Engineer: The target is bacterial 7,8-dihydroneopterin aldolase: MDSIRINDLKIPARHGVYDFEKSKDGIFEIDLELFCNLKGAGISDRLGDTLDYQEIISFTIEEFTKKRYKLVEAVAESVCRRLLKEFQIEKVVIRVRKPHAPIKADFKNVEVELTRVKK

The starting minibinder is: GEEEEEDEEYYEDEEFWQEVFRFLFQNLFPPGRSEELFKKFMEKIKKQPLSYEEMFKAFREFLKELREAQ

Predicted starting complex, target first:
Amino acid sequence: MDSIRINDLKIPARHGVYDFEKSKDGIFEIDLELFCNLKGAGISDRLGDTLDYQEIISFTIEEFTKKRYKLVEAVAESVCRRLLKEFQIEKVVIRVRKPHAPIKADFKNVEVELTRVKK
Amino acid sequence: GEEEEEDEEYYEDEEFWQEVFRFLFQNLFPPGRSEELFKKFMEKIKKQPLSYEEMFKAFREFLKELREAQ
């Protein structure tokens, strides 16, 4: 199945329990994989036959920032459900990286990945 | 007393949603151009009170107008 990837989208947000009092400007990094049929657009060369990634970015940022969630999984879920509802997408993979992990271990970040399919 | 912290944290934090839109423009346009367009958009939406959802609808219309002007 064909896909469009939007990689390393940077979004300010305040998600999390431990960071909400100290991080006003936490910058989250998001990857999206949007599975859809691109054959029609590839043949027609018409913008109206493909996904509008500018609108997808706009909807993703809107959904990601309209309220604060305690869990990254929860906001990731909300984004996936919104994109499947608003666009002709068969499957969404989202990856969310939180910049300030509360764990004292030697690693760069924690990444949550969800996969949701339109059914 | 009773305090409405949840409402203030989300809907009255003007600095936060302005930062969100600054990042939106930075994600979509080159440096310099993004700052110019952000300022134009801020001036356009400050003329009347808008909900968060309405601001994003206005943003999507703003983008459509830019694409049509090219």

Analyst: All structures and binding changes here are computed predictions, not lab measurements.

Engineer: The first round swaps in E9N, N27A and F56Y. Should I worry about binding?

Analyst: Yes, it is predicted to worsen greatly, so the start remains the working design. Binder Glu9 loses its salt bridge to target Arg68, and binder Asn27 its hydrogen bond to target Lys10's backbone. Target Thr65 now hydrogen-bonds to binder Tyr56 instead of Tyr52. Any of these could contribute.

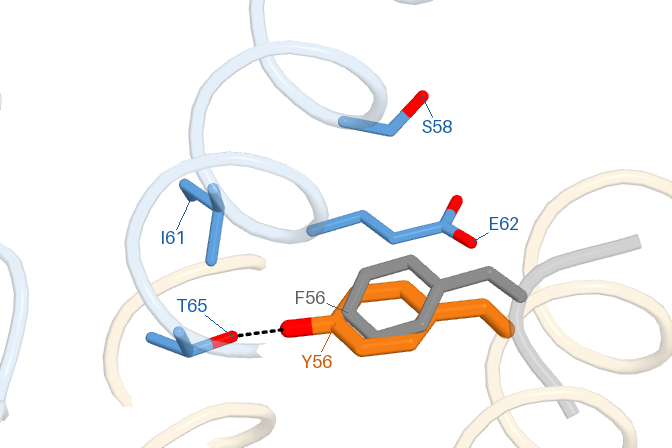
F56Y near target Ile61, Glu62 and Thr65, with the old side chain gray, the new orange and target residues blue. Throughout, dashed lines are the polar contacts of just the one model drawn; some don't hold up in repeat predictions, and the text doesn't count them.

Engineer: Are Y10H, Y11L and F23I likely to gain or lose affinity?

Analyst: Lose it, by prediction. Binder Tyr10 lies against target Lys66, Lys67 and Arg68, whereas histidine only grazes Lys66. The smaller binder Ile23 keeps target Pro12 but loses Lys10 and Ile27. Binder position 11 has no stable contact either way.

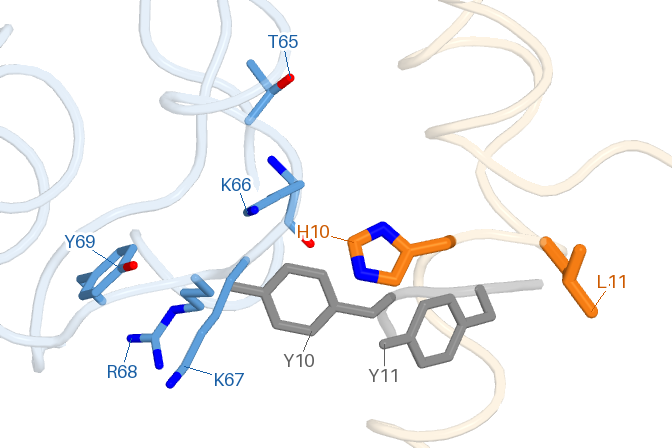
Y10H and Y11L beside target Lys66, Lys67 and Arg68.

Engineer: Do F16D, V20S and F56Y make a worse binder than the working design?

Analyst: Yes, far worse in the prediction, with no reliable pose. Binder Phe16 and Val20 ordinarily cover target Pro12, Ala13 and Thr65 between them. Small polar replacements plausibly suit that largely nonpolar patch poorly, though F56Y may contribute.

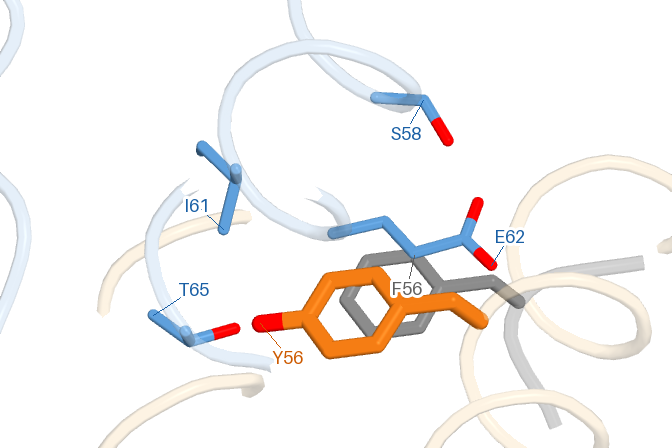
F56Y overlaid on the earlier pose, near target Ile61, Glu62 and Thr65.

Engineer: What do E19L, F38Y and E53D do to the complex's strength?

Analyst: Nothing notable is predicted, so they aren't kept. Binder Leu19 retains target Pro12 and adds Asp25, while binder Asp53 puts negative charge near target Glu62. These effects might cancel. Binder position 38 stays off the interface.

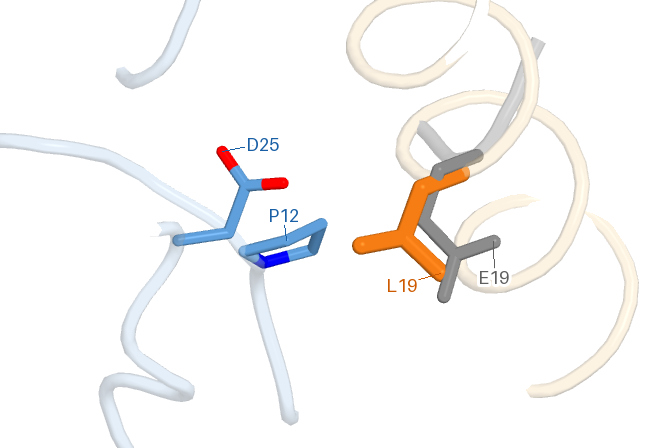
E19L beside target Pro12 and Asp25.

Engineer: Is binding better after E9D, L24F and R60T, or not?

Analyst: It's predicted to be much worse, and the pose is uncertain. Binder Arg60 normally hydrogen-bonds to target Ser58, rests against Phe59 and pairs with Glu62. Threonine lacks that reach and charge, a possible cause that can't be separated from the other swaps.

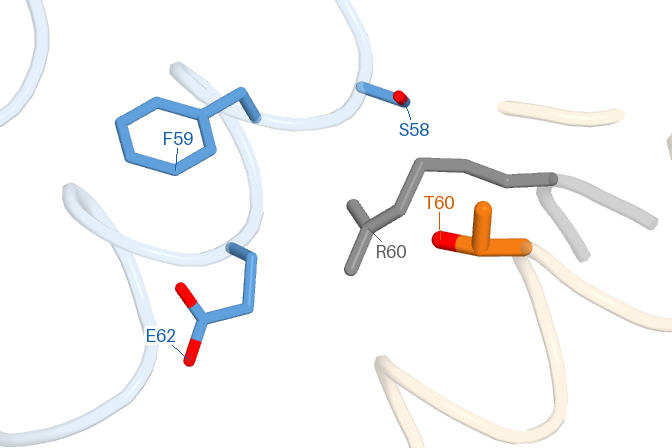
R60T near target Ser58, Phe59 and Glu62.

Engineer: Should Y10E, F16I and F23Y be avoided?

Analyst: Together, yes: predicted binding drops. Binder Glu10 only brushes target Lys66, and binder Ile16 trades target Pro12, Ala13 and Thr65 for Asp25. Binder Tyr23 preserves phenylalanine's contacts, so the lost rings at 10 and 16 seem likelier causes.

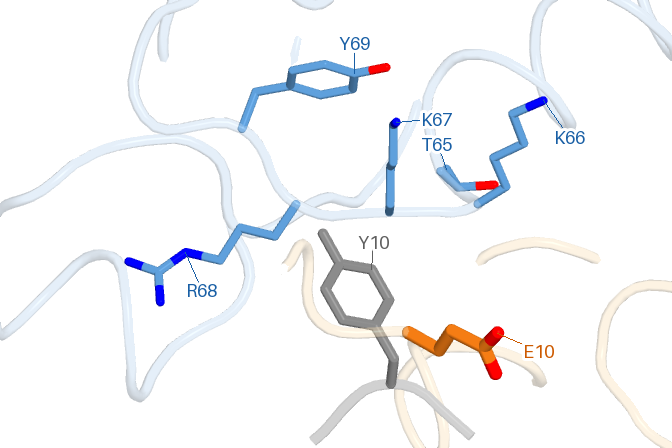
Y10E beside target Lys66, Lys67 and Arg68.

Engineer: Should I be concerned about E19M, F23D and Y52Q?

Analyst: Yes, modelled binding falls sharply. Binder Asp23 keeps only target Pro12, bringing charge to a nonpolar spot. Binder Gln52 leaves target Thr65 for Lys66's backbone, and binder Met19 adds target Asp25. The pose shifts, and binder Asn27 loses its backbone hydrogen bond.

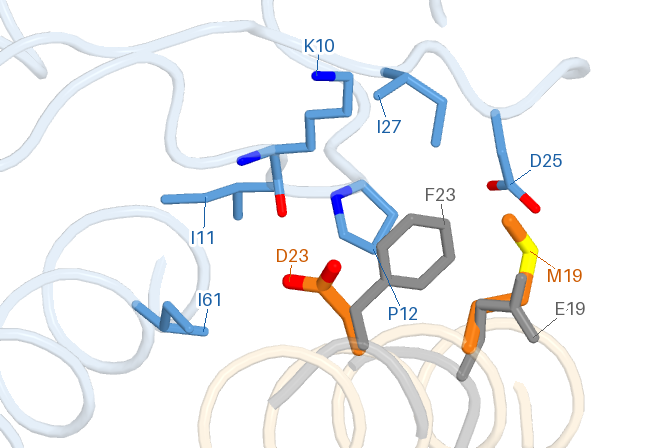
F23D and E19M near target Lys10, Pro12, Asp25 and Ile27.

Engineer: Would E19W, N27D and R60K gain or lose affinity?

Analyst: A large loss is expected. No dependable pose emerges, so explanations are tentative. Aspartate lacks the amide hydrogens that binder Asn27 can offer target Lys10's backbone, and lysine may not reproduce binder Arg60's simultaneous bonds to target Ser58 and Glu62.

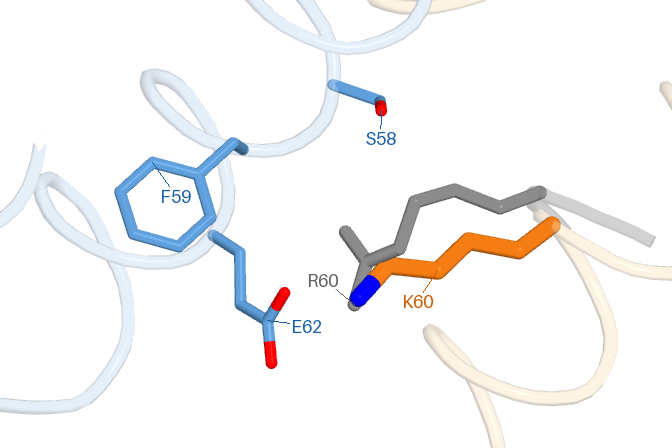
R60K near target Ser58, Phe59 and Glu62.

Engineer: Is the binder worse after Y10F, V20F and L28K?

Analyst: Yes, predicted binding is far weaker, with no trustworthy placement. Phenylalanine might crowd the space where binder Val20 meets target Thr65. Lysine introduces charge where binder Leu28 lies against target Gln54 and the hydrophobic Ile57.

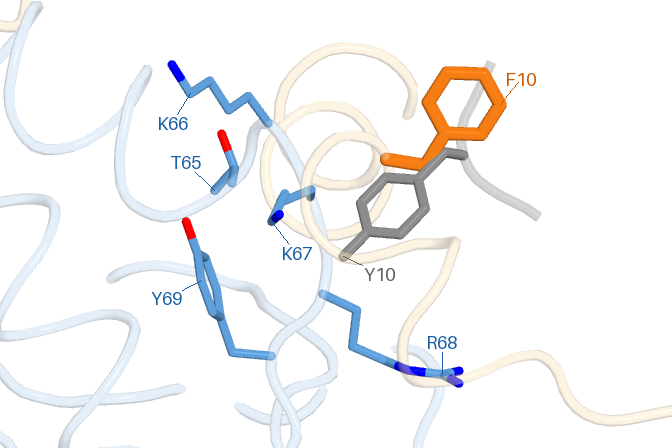
Y10F overlaid on the earlier pose, beside target Lys66, Lys67 and Arg68.

Engineer: How do E19W, L24W and F56H affect the complex's strength?

Analyst: They weaken it in the prediction. Binder Trp19 adds target Ile27, binder Trp24 adds target Ile57, and binder His56 retains target Ile61 and Glu62. However, binder Asn27 loses target Leu9 and Lys10, and binder Leu28 loses target Gln54. The bulky rings may displace their neighbours.

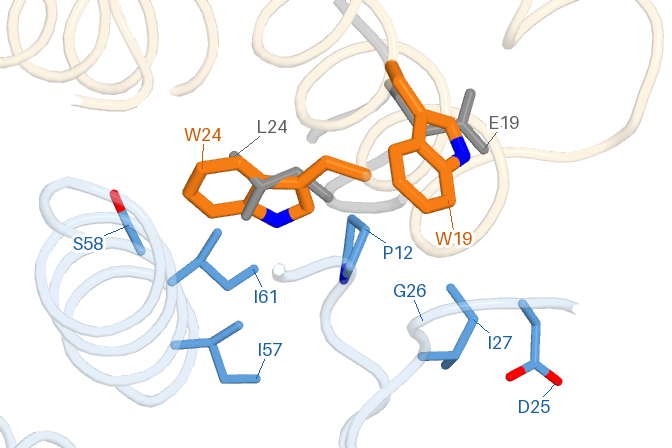
E19W and L24W near target Pro12, Ile27, Ile57 and Ile61.

Engineer: Does binding improve with Y10F, D13E and F23I, or not?

Analyst: No, it's predicted to worsen, so the working design is still the start. Binder Glu13 preserves the salt bridge to target Arg14. The cost may lie in binder Phe10 losing its contacts or binder Ile23 falling short of target Ile27.

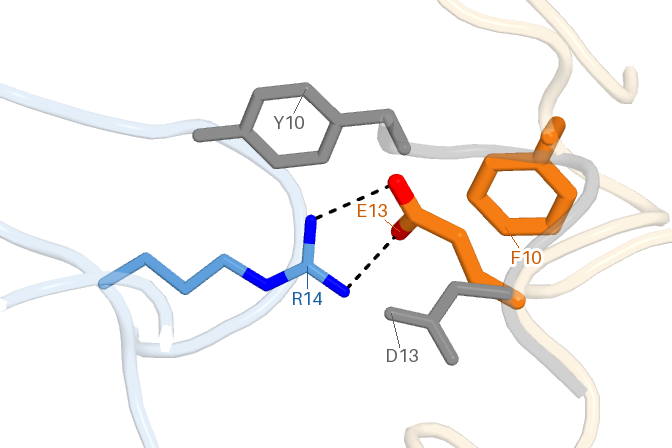
Y10F and D13E near target Arg14, with the old binder overlaid on the new pose.

Engineer: Should I avoid D7N, E19L and A58E?

Analyst: No, they boost predicted binding, and this becomes the working design. Binder Leu19 touches target Pro12 as glutamate does, while binder positions 7 and 58 make no lasting contact. Leucine may suit proline's nonpolar ring, but E19L also appears in a neutral round, so the contacts leave this gain unexplained.

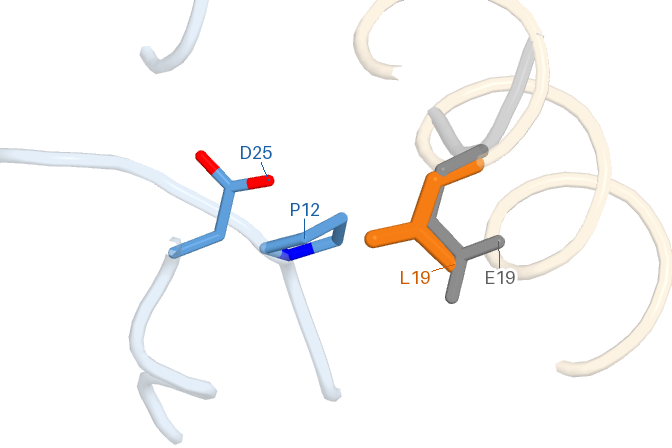
E19L beside target Pro12 and Asp25.

Engineer: Need I worry about Y10E, L24V and L63F?

Analyst: No, predicted binding is about the same, and the working design stands. Binder Glu10 gives up target Lys66 and Lys67, binder Val24 still meets target Ile61, and binder Phe63 settles against target Gln54. Binder Arg60 also loses its hydrogen bond to target Ser58, so gains may offset losses.

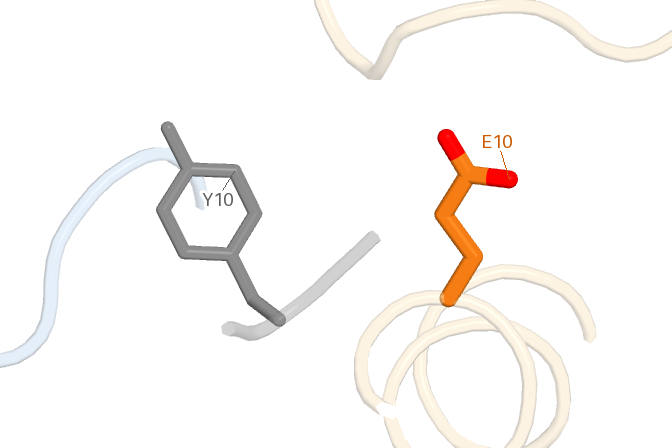
Y10E, with the old binder overlaid on the new pose and no target residue close enough to draw.

Engineer: Is affinity likely to rise or fall with F16Y, L24A and F29Y?

Analyst: It's predicted to rise, and these swaps carry forward. Binder Tyr16 gives up target Asp25 and Thr65 but contacts Pro12 and hydrogen-bonds to its backbone. Binder Ala24 only skims target Ile61, as binder Tyr29 does target Gln54. The new bond may help, but no swap is isolated.

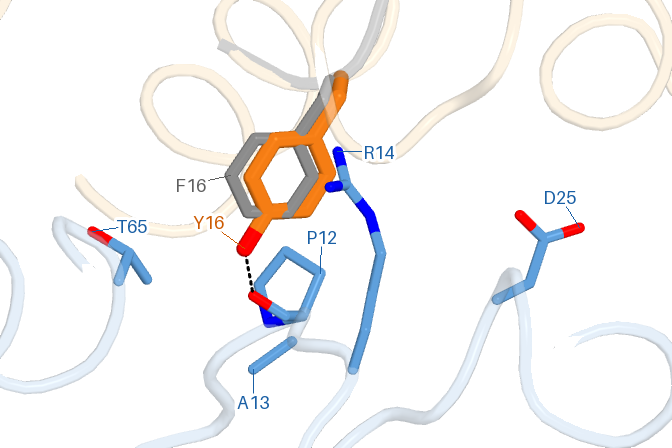
F16Y near target Pro12, Ala13, Asp25 and Thr65.

Engineer: Do Y10F, Y16W and W17Q leave it worse than the working design?

Analyst: No, modelled binding is similar, and they aren't adopted. Binder Trp16 loses the hydrogen bond but keeps target Pro12 and Ala13 and adds Asp25, suggesting another aromatic can serve. Binder Phe10 loosens from target Arg14, and binder position 17 has no steady partner.

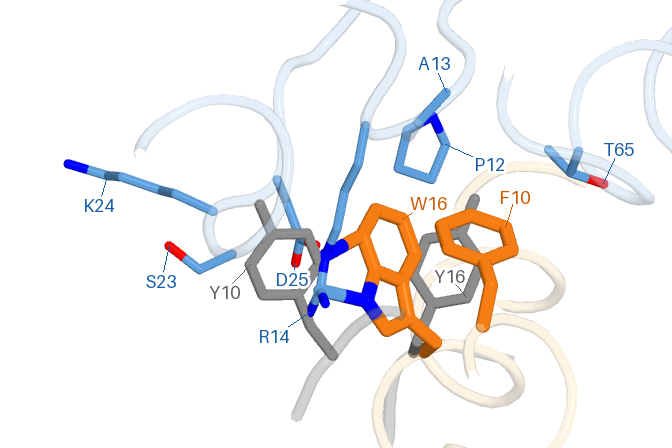
Y16W and Y10F near target Pro12, Ala13, Arg14 and Asp25.

Engineer: What do Y16F, E61K and L66V do to the complex?

Analyst: They're predicted to strengthen it, giving a new working design. Binder Phe16 returns to target Asp25 and Thr65, dropping the bond to Pro12, which therefore seems dispensable. Binder Lys61 and Val66 make no stable target contact. Since both directions at position 16 accompany gains, the companion swaps may matter in ways the contacts don't show.

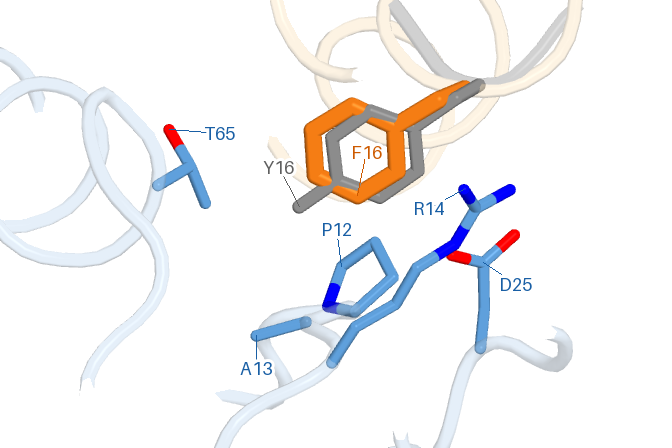
Y16F near target Pro12, Ala13, Asp25 and Thr65.

Engineer: Is binding better with E3G, Y10H and P49D, or not?

Analyst: Not better; it's predicted to be about unchanged, so nothing is kept. Binder Tyr10 hydrogen-bonds to target Arg14's backbone and lies against Lys67 and Arg68. Histidine loses all of that, suggesting these contacts add little here. Binder positions 3 and 49 remain off the interface.

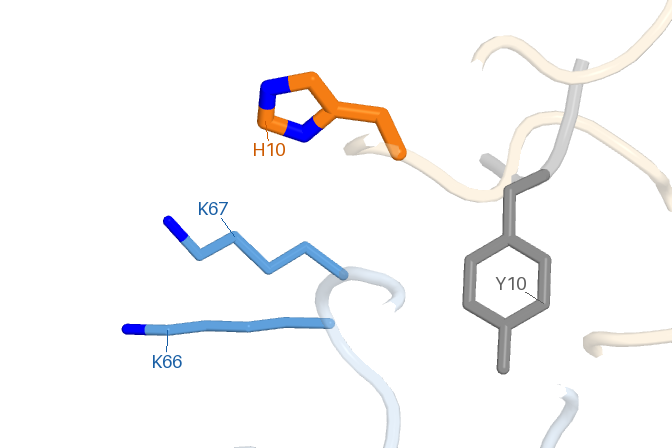
Y10H near target Lys66 and Lys67, with the old binder overlaid on the new pose.

Engineer: Should Y10H, F23T and K64R be avoided?

Analyst: Not necessarily; they're predicted to be neutral, and the working design stays. Binder His10 again disengages, while binder Thr23 keeps target Lys10 and Pro12 without Ile27, so a ring there seems optional in this setting. Binder Arg64 preserves lysine's salt bridge to target Glu55.

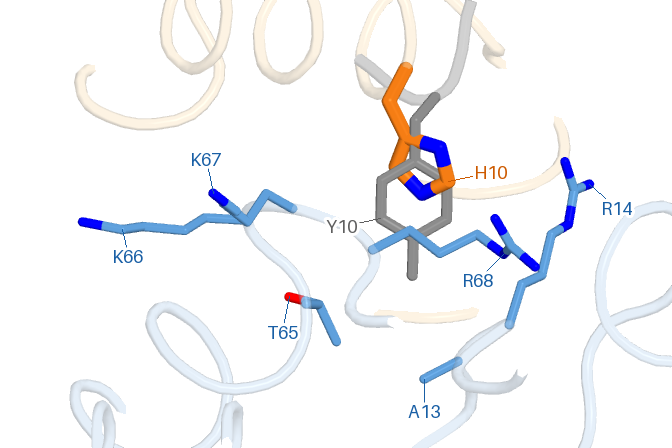
Y10H near target Arg14, Lys67 and Arg68.

Engineer: Should Y10H, Q18D and Q26E worry me?

Analyst: Yes, binding is predicted to worsen. Binder His10 just grazes target Lys66, binder Tyr52 loses its hydrogen bond to target Thr65, and binder Arg60 leaves target Glu55. Because Y10H is tolerated in other rounds, the new acids on binder helix 2 may act indirectly, although neither steadily touches the target.

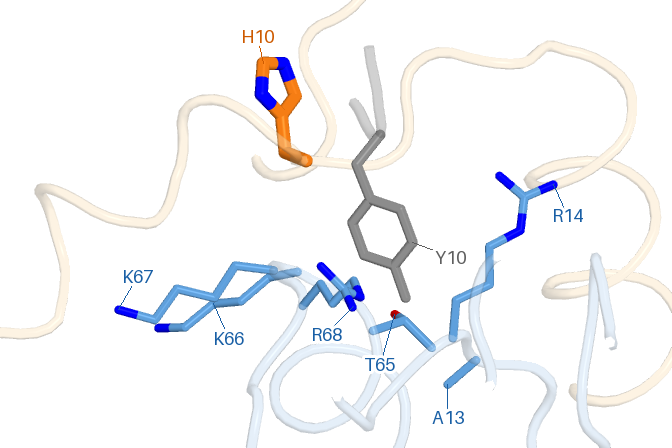
Y10H near target Arg14, Thr65 and Lys66.

Engineer: Which design is best overall?

Analyst: The one carrying D7N, E19L, L24A, F29Y, A58E, E61K and L66V, predicted to bind far better than the start, with a confidently modelled interface: GEEEEENEEYYEDEEFWQLVFRFAFQNLYPPGRSEELFKKFMEKIKKQPLSYEEMFKEFRKFLKEVREAQ

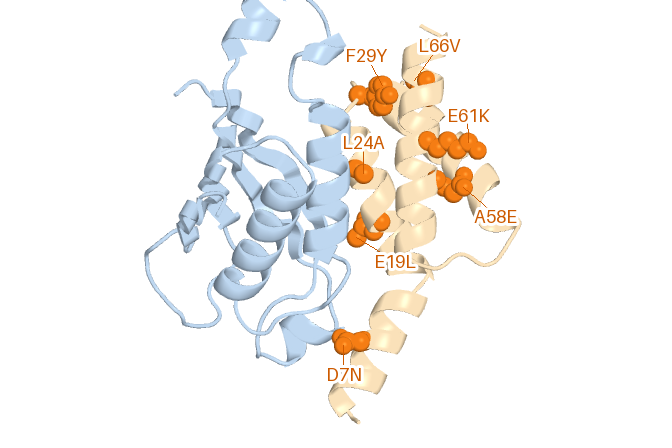
The final complex, with the target pale blue, the binder pale orange and side chains that differ from the start as orange spheres.

Engineer: What does this target want from a binder?

Analyst: The predictions favor nonpolar packing bordered by polar bonds, though grouped swaps make individual preferences inferences. On binder helix 2, that means an aromatic at 16, with Leu19, Val20 and Phe23 around target Pro12, and binder Leu28 against target Ile57. Binder Asn27's amide looks important, since every round losing its bond to target Lys10 fares worse.

On helix 4, the favored design keeps Tyr52, Phe56 and Phe59 against the target helix spanning Ser58 to Thr65. Binder Arg60, Lys64 and Arg67 pair with target Glu62, Glu55 and Asp52 respectively, while binder loop residue Asp13 pairs with target Arg14.

Binder position 10 is forgiving in the improved designs, and 24 accepts small side chains. The predictions disfavor combinations that put bulky rings at binder 20 or 24, put charge at 16, 23 or 28, or replace Asn27, Tyr52, Phe56 or Arg60.